Designing a minibinder against a polyketide synthesis cyclase

This site on a polyketide synthesis cyclase mixes oily side chains, charged groups and exposed strand backbone. A binder must cover the oily surface while compensating polar groups for the water they lose. All structures and binding changes here come from computer predictions, with nothing measured in the lab.

Target sequence: MNPADADAVAETFAESDAGELPGIVGVTRRELFEFHGLYFHLIDAPADIAPTVSDVRGHPLFVDVNTKLEKFITAYEPATWRGPRDAMARSFYHWSAG

Starting binder, 80 residues: SLRRFTQLTINRDGKTFDLKLTLPEGIYPKVSVVDDDPDDDDLVILLAFFDENGRLVGAALYRLDKNGNVLYEDIVWFPQ

Predicted structure:
């Protein structure tokens, strides 16, 4: 992910998370992190979401959010990391159910 | 206390890899990249585990190869 696209990715998830999709999938928390082109997507759920994701792959809300994200989650040339000892990935989006 | 499924999906060079954990409720991970040397295909990350009060209560260290296989995992919880 290009670091310059972080706001657009956050807006995409904010729109999706305001709707029904997290409840359909079972996601109760989401947080996104970026580090020099690396992208980290953390979720919490009551249980492993893989079976539910498989069941809802064709759901219009699931397809919509993933289609909007495709252009941002493409291959990106990583920055050369040589100097800074601050290795904390930047948290740029968080959401919790309820 | 309740246990939560937590999944960290890592996108590196257009590929995605999943780390799956079971964490106690009320634990909030933060991600640090320990080693991403351009001459090394491995990725080393540290998850710092914070409680609801922002106190550091544990950590996990992972080494992943370029295909997302976990080469090393160590999880430590600190006494409180």
């Amino acid at each position: 992910m290009n670091p310059a696209d972080a706001d657009a990715v956050a807006e995409t998830f904010a729109e999706s998370d305001a709707g029904e999709l997290p409840g359909i999938v079972g996601v109760t928390r989401r947080e996104l992190f970026e580090f020099h082109g690396l992208y980290f997507h953390l979720i919490d759920a009551p249980a492993d979401i893989a079976p539910t994701v498989s069941d809802v792959r064709g759901h219009p809300l699931f397809v919509d959010v993933n289609t909007k994200l495709e252009k941002f989650i493409t291959a990106y040339e990583p920055a050369t990391w040589r100097g800074p000892r601050d290795a904390m990935a930047r948290s740029f989006y968080h959401w919790s159910a309820g | 206390s309740l246990r939560r499924f937590t999944q960290l999906t890592i996108n590196r060079d257009g590929k995605t890899f999943d780390l799956k954990l079971t964490l106690p409720e009320g634990i909030y991970p933060k991600v640090s990249v320990v080693d991403d040397d351009p001459d090394d295909d491995d990725l080393v990350i540290l998850l710092a585990f914070f409680d609801e009060n922002g106190r550091l209560v544990g950590a996990a260290l992972y080494r992943l190869d370029k295909n997302g296989n976990v080469l090393y995992e160590d999880i430590v919880w600190f006494p409180q």

Each trial mutates the working design, the best binder so far, and is compared with it. Mutations are always in the binder.

Problem 1. Binder T9 makes a backbone hydrogen bond with target H41, R12 rests on target L38, and K30 forms a salt bridge with target E31 and touches target F33. What happens to binding in the T9Y, R12Y, K30F variant?

Solution. It likely goes down sharply, and the variant is dropped. No reliable bound structure emerges. Three new rings may crowd the interface, and phenylalanine cannot keep the salt bridge, but no single mutation can be blamed.

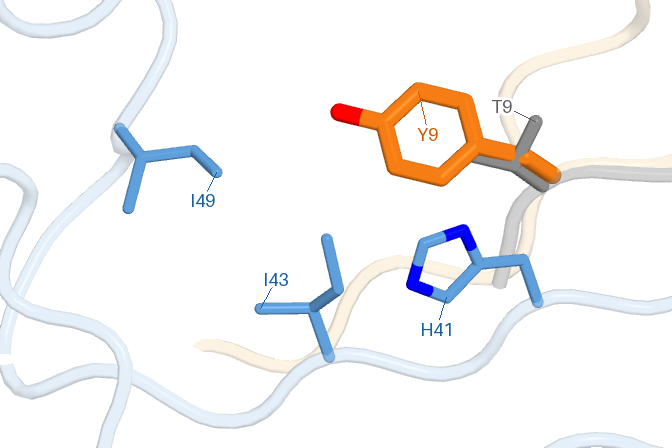
T9Y near target H41, I43 and I49, with the old side chain gray, the new one orange and target residues blue. The close-ups each come from a single predicted structure, whose polar contacts are dashed; the text goes by what most predictions agree on, which may be fewer bonds.

Problem 2. Binder T6 lies against target L42 and hydrogen bonds to target D44. What would you expect from T6V?

Solution. Expect roughly unchanged binding, so T6 stays. Valine keeps the L42 contact but has no hydroxyl for D44, suggesting that this hydrogen bond adds little.

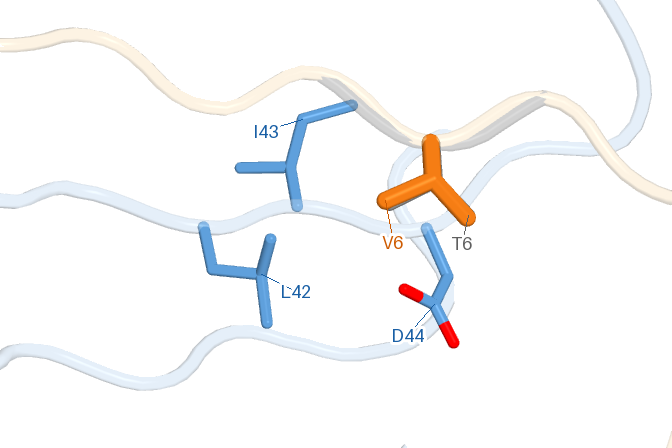
T6V beside target L42, I43 and D44.

Problem 3. Binder F5, on the first strand, nestles against target I43, A45, A47 and D48 and pairs its backbone with A45. Would F5E strengthen the grip?

Solution. No, it is predicted to weaken it, and F5 stays. Glutamate keeps the backbone bond but packs only against A47, and binder K20 loses its salt bridge to target D48. A negative charge probably suits this partly oily, partly acidic patch poorly.

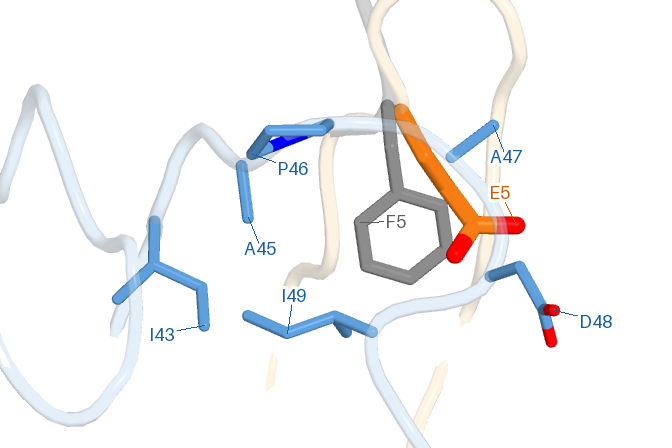
F5E among target I43, A45, A47 and D48.

Problem 4. Binder D13, in a loop, grazes target A75, Y76 and P78. Indicate whether D13R raises, lowers or preserves binding.

Solution. It raises predicted binding and joins the working design. Arginine only brushes target E77, while binder D36 gains contact with target L38. Removing a negative charge near E77 may help, though such faint contacts establish little.

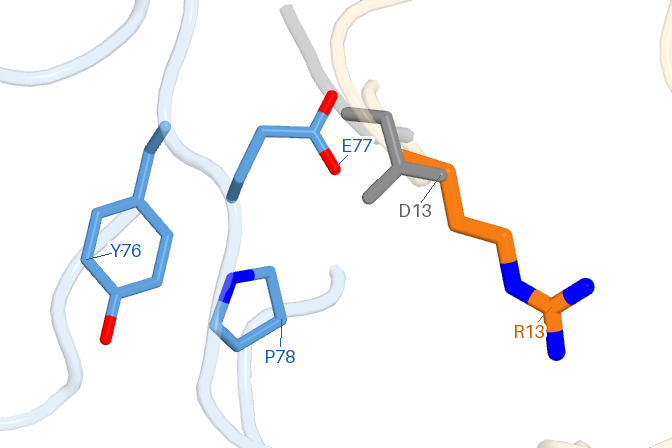
D13R near target Y76, E77 and P78.

Problem 5. Binder V31, in a loop, sits against target F33, F40 and A89. What happens to binding with V31Y?

Solution. It likely falls steeply, so valine remains. The model finds no convincing complex. Tyrosine is probably too large for the space beside the two target rings.

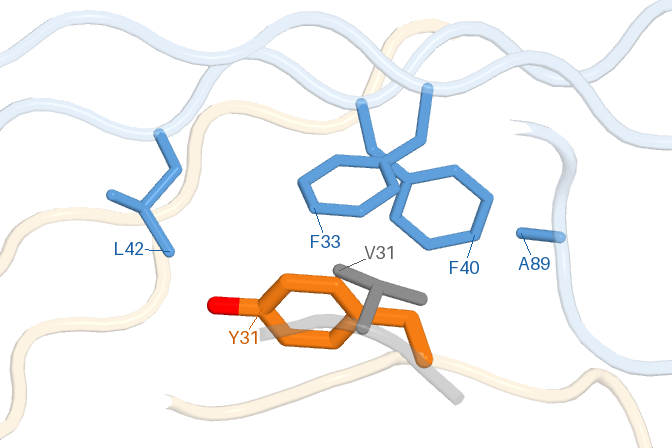
V31Y among target F33, F40, L42 and A89.

Problem 6. Binder S32, on the third strand, touches target M88 and makes a backbone hydrogen bond with target A89. What would you expect from S32K?

Solution. Expect stronger binding, probably, and the mutation is kept. Lysine still contacts M88 and adds a salt bridge to target D86. Its long carbon chain and charged tip plausibly suit an oily residue with an acidic neighbor.

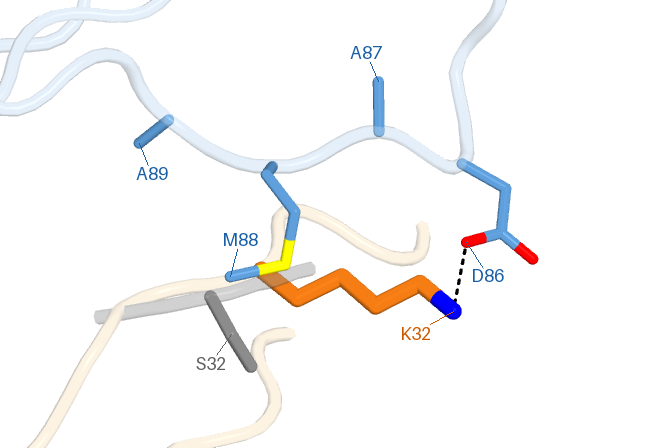
S32K beside target D86, A87, M88 and A89.

Problem 7. Binder D41 lies in a loop with no lasting target contact. Would D41G tighten binding?

Solution. No, predicted binding stays roughly where it was, and D41 is retained. Glycine makes no lasting contact either, so the interface seems indifferent to this change.

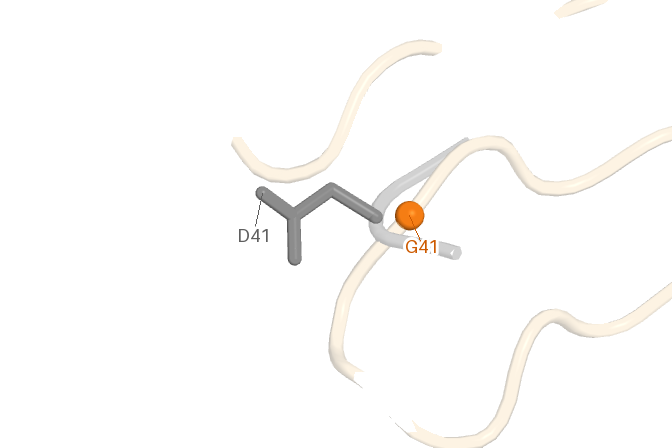
D41G, with no target residue close enough to draw.

Problem 8. Binder Q7 pairs its backbone with target I43 and leans on it, L8 touches target F40 and L42, and R12 touches target L38. Indicate whether Q7L, L8N and R12H together raise, lower or preserve binding.

Solution. They lower predicted binding greatly and are discarded. No dependable pose is found. Putting polar asparagine against two oily residues is a plausible cause, but it is not tested alone.

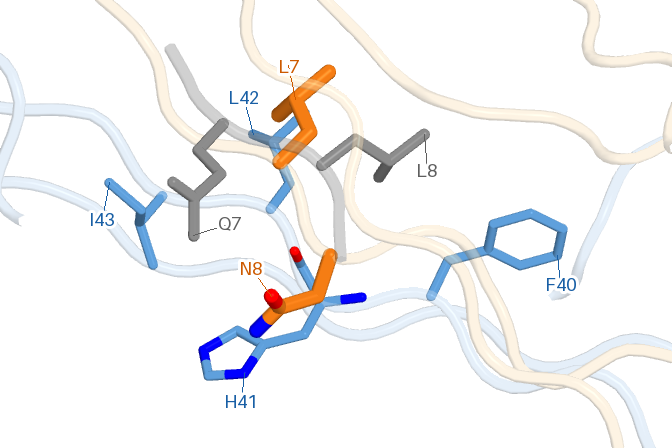
L8N and Q7L overlaid on the earlier design's pose, near target F40, H41, L42 and I43.

Problem 9. Binder F5 contacts target I43, A45, A47 and D48. What happens to binding in the F5L variant?

Solution. It likely goes down, and F5 is retained. Leucine keeps the backbone bond and touches A47 and D48, but no longer packs against I43 or A45. Being oily is apparently not enough without the ring's breadth.

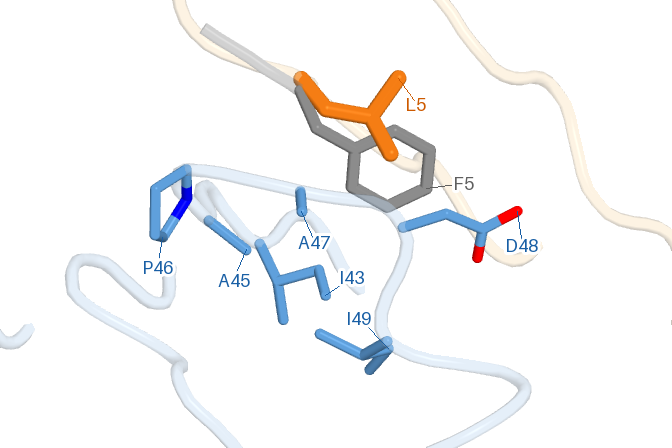
F5L among target I43, A45, A47 and D48.

Problem 10. Binder F5 covers that same patch, L8 meets target F40 and L42, and K20 forms a salt bridge with target D48. What would you expect from F5A, L8Q and K20W together?

Solution. Expect much weaker binding, so none is kept. The complex cannot be modelled with confidence. The mutations remove a ring, an oily contact and a charge at once, and their effects cannot be separated.

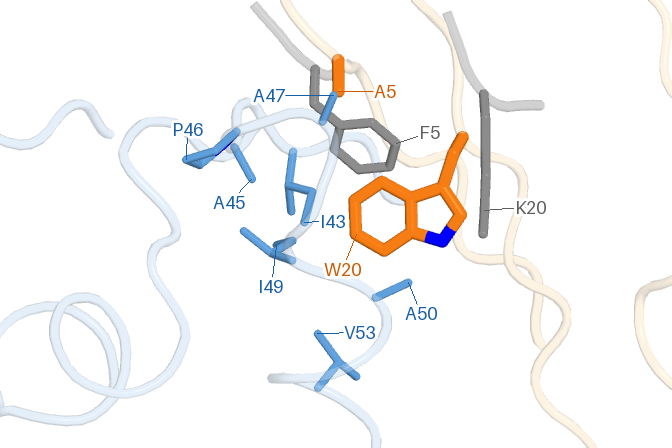
F5A and K20W near target I43, A45, A47 and A50.

Problem 11. Binder T6 contacts target L42 and D44, while binder T16 and A48 have no persistent target partners. Would T6V, T16S and A48P together strengthen the grip?

Solution. Yes, they are predicted to strengthen it, and all three carry forward. V6 keeps L42 and loses the D44 hydrogen bond, S16 stays clear of the target, and P48 grazes target M88. These contacts do not explain the gain. T6V alone was neutral earlier, which points tentatively to the other mutations or the combination.

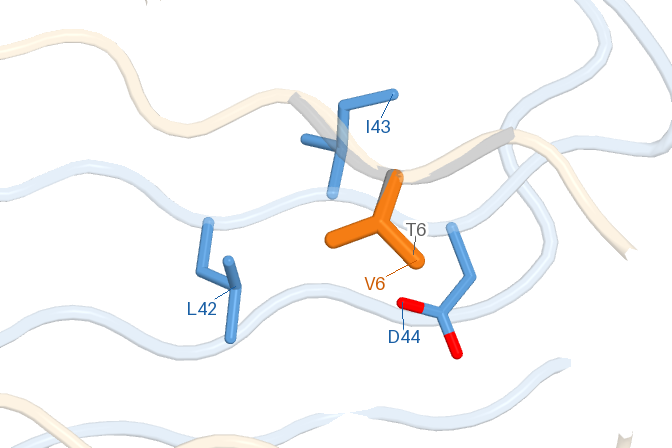
T6V beside target L42, I43 and D44.

Problem 12. Binder F5 spans target I43, A45, A47 and D48, T9 pairs with the backbone of target H41, and K32 now lies along target D86, A87 and M88. Indicate whether F5L, T9I and K32V together raise, lower or preserve binding.

Solution. They lower it substantially in the prediction and are set aside. L5 loses packing against I43 and A45, V32 loses D86, and I9 adds packing against H41. The drop exceeds that of F5L alone earlier, so the other mutations may add to the cost.

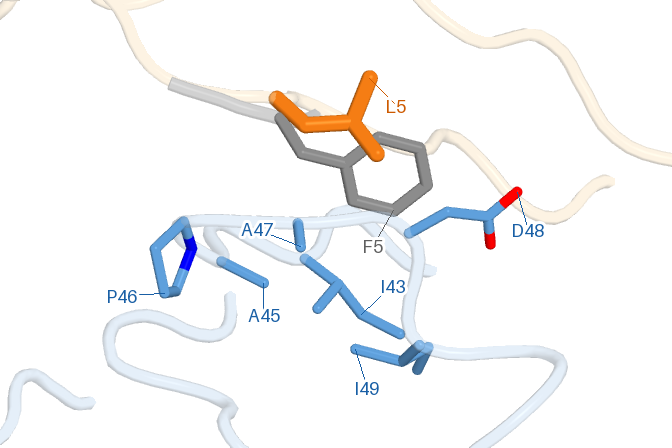
F5L among target I43, A45, A47 and D48.

Problem 13. Binder D39, a loop residue, has no steady partner on the target. What happens to binding with D39E?

Solution. It likely stays put, and D39 remains. Glutamate carries the same charge and, despite its extra length, finds no steady partner either.

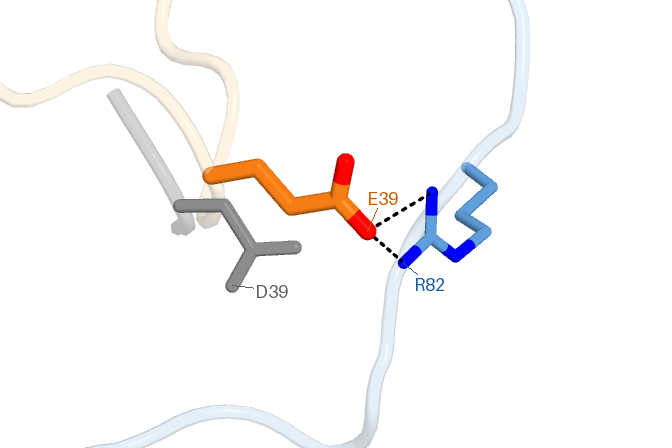
D39E near target R82.

Problem 14. Binder R13 now just brushes target A75. What would you expect from R13N?

Solution. Expect about the same binding, so R13 stays. Asparagine hydrogen bonds to the backbone of target Y76. Since a neutral residue does as well, the earlier gain may owe more to removing aspartate than to adding a positive charge.

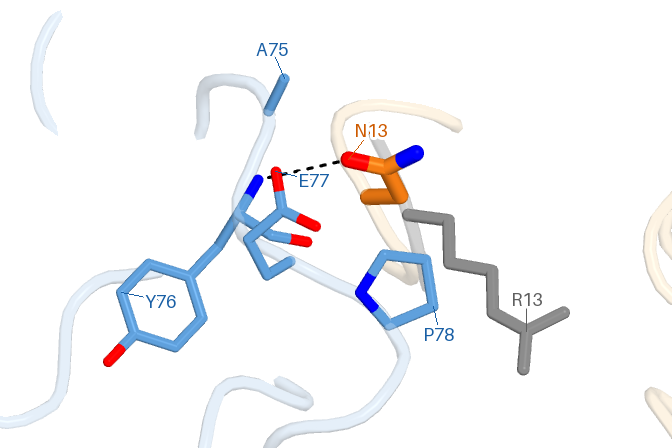
R13N near target A75, Y76, E77 and P78.

Problem 15. Binder T9, within the first strand, shares a backbone hydrogen bond with target H41. Would T9P strengthen the grip?

Solution. No, it is predicted to weaken it severely and is rejected. No credible bound arrangement appears. Proline lacks a backbone NH and bends strands, so it probably disrupts the pairing with the target.

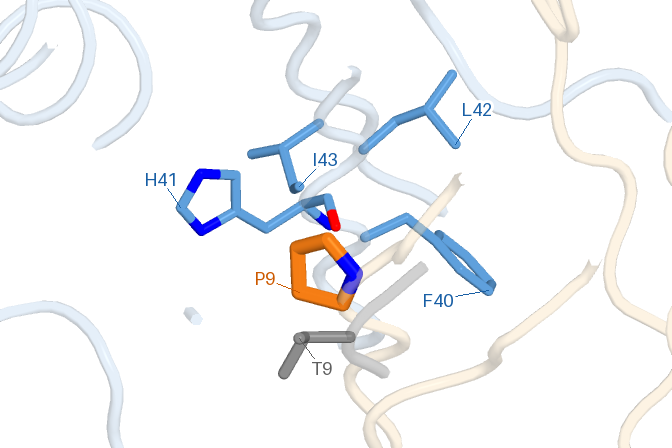
T9P overlaid on the earlier design's pose, near target F40, H41, L42 and I43.

Problem 16. Binder N11 pairs its backbone with target Y39 and packs against target Y39 and I73. Indicate whether N11K raises, lowers or preserves binding.

Solution. It lowers computed binding, so N11 stays. Lysine keeps all those contacts, leaving the loss unexplained by them. A charge may be costly beside these largely nonpolar neighbors.

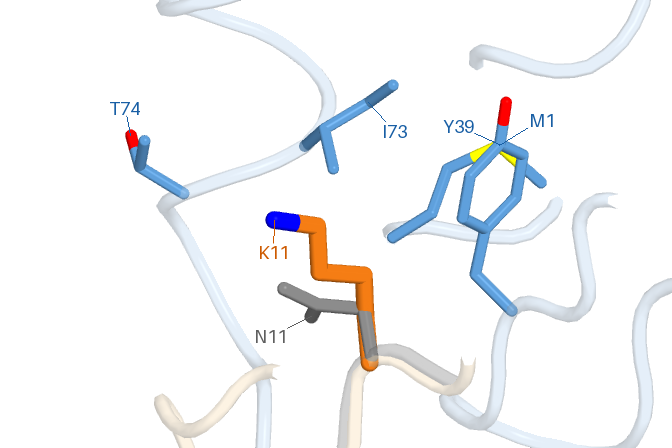
N11K near target M1, Y39, I73 and T74.

Problem 17. Binder F5 rests on target I43, A45, A47 and D48. What happens to binding in the F5N variant?

Solution. It likely drops a long way, and F5 is kept. Asparagine retains the backbone bond to A45 and adds a hydrogen bond to the backbone of target P46, but the ring's packing is gone. One polar bond seems a poor substitute for that buried surface.

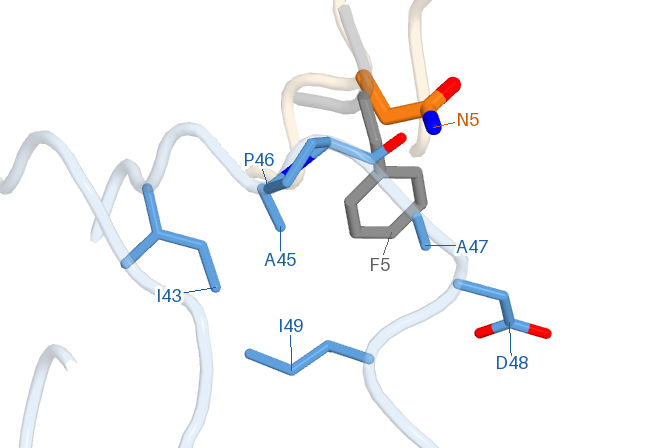
F5N among target I43, A45, P46, A47 and D48.

Problem 18. Binder Q7 both packs and pairs its backbone with target I43. What would you expect from Q7D?

Solution. Expect weaker binding, so Q7 remains. Aspartate keeps both contacts, but nearby binder F5 slips off target I43 and A45. A short, charged side chain beside oily I43 may unsettle the ring's fit.

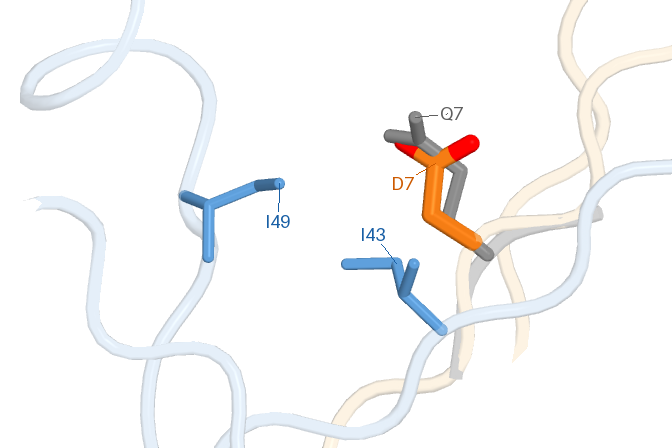
Q7D near target I43 and I49.

Problem 19. Binder K20 forms a salt bridge with target D48, V31 touches target F33, F40 and A89, and D36 touches target L38. Would K20R, V31T and D36S together strengthen the grip?

Solution. No, the predicted grip is far weaker, and none is adopted. R20 loses the salt bridge and S36 leaves L38. T31 keeps its contacts but brings a hydroxyl into an oily spot. Any of these could contribute.

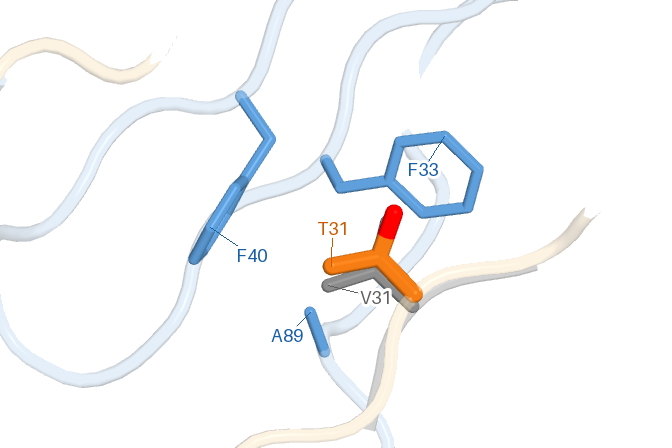
V31T among target F33, F40 and A89.

The best design overall comes from trial 11 and carries T6V, D13R, T16S, S32K and A48P. Its modelled interface is confident, and its predicted binding is far better than the starting binder's.

Final binder: SLRRFVQLTINRRGKSFDLKLTLPEGIYPKVKVVDDDPDDDDLVILLPFFDENGRLVGAALYRLDKNGNVLYEDIVWFPQ

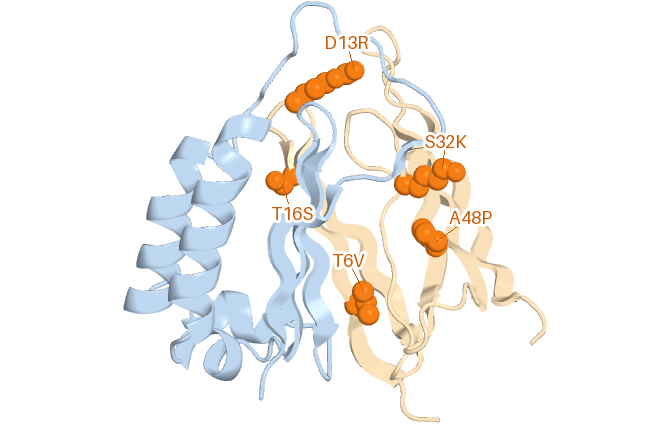
The whole final complex, with the target pale blue, the binder pale orange and side chains that differ from the start as orange spheres.

The predictions favor a binder whose first strand pairs through positions 5, 7, 9 and 11 with target A45, I43, H41 and Y39, while positions 31 and 33 pair with target A89 and A87. Position 5 does best with a broad aromatic ring, and the neutral amides Q7 and N11 beat the charged replacements tried. Oily binder residues L8, I10, V31 and V33 cover the patch around target F40, with position 31 favoring a compact side chain.

At the edges, the models favor lysine at binder position 32, beside target D86 and M88, and arginine or asparagine over aspartate at 13. Binder K20 and K30 supply salt bridges to target D48 and E31, though neither is tested alone. Positions 6, 39 and 41 tolerate the changes tried. The predictions argue against proline within the paired strand, a bulky ring at 31, and smaller or polar replacements for F5.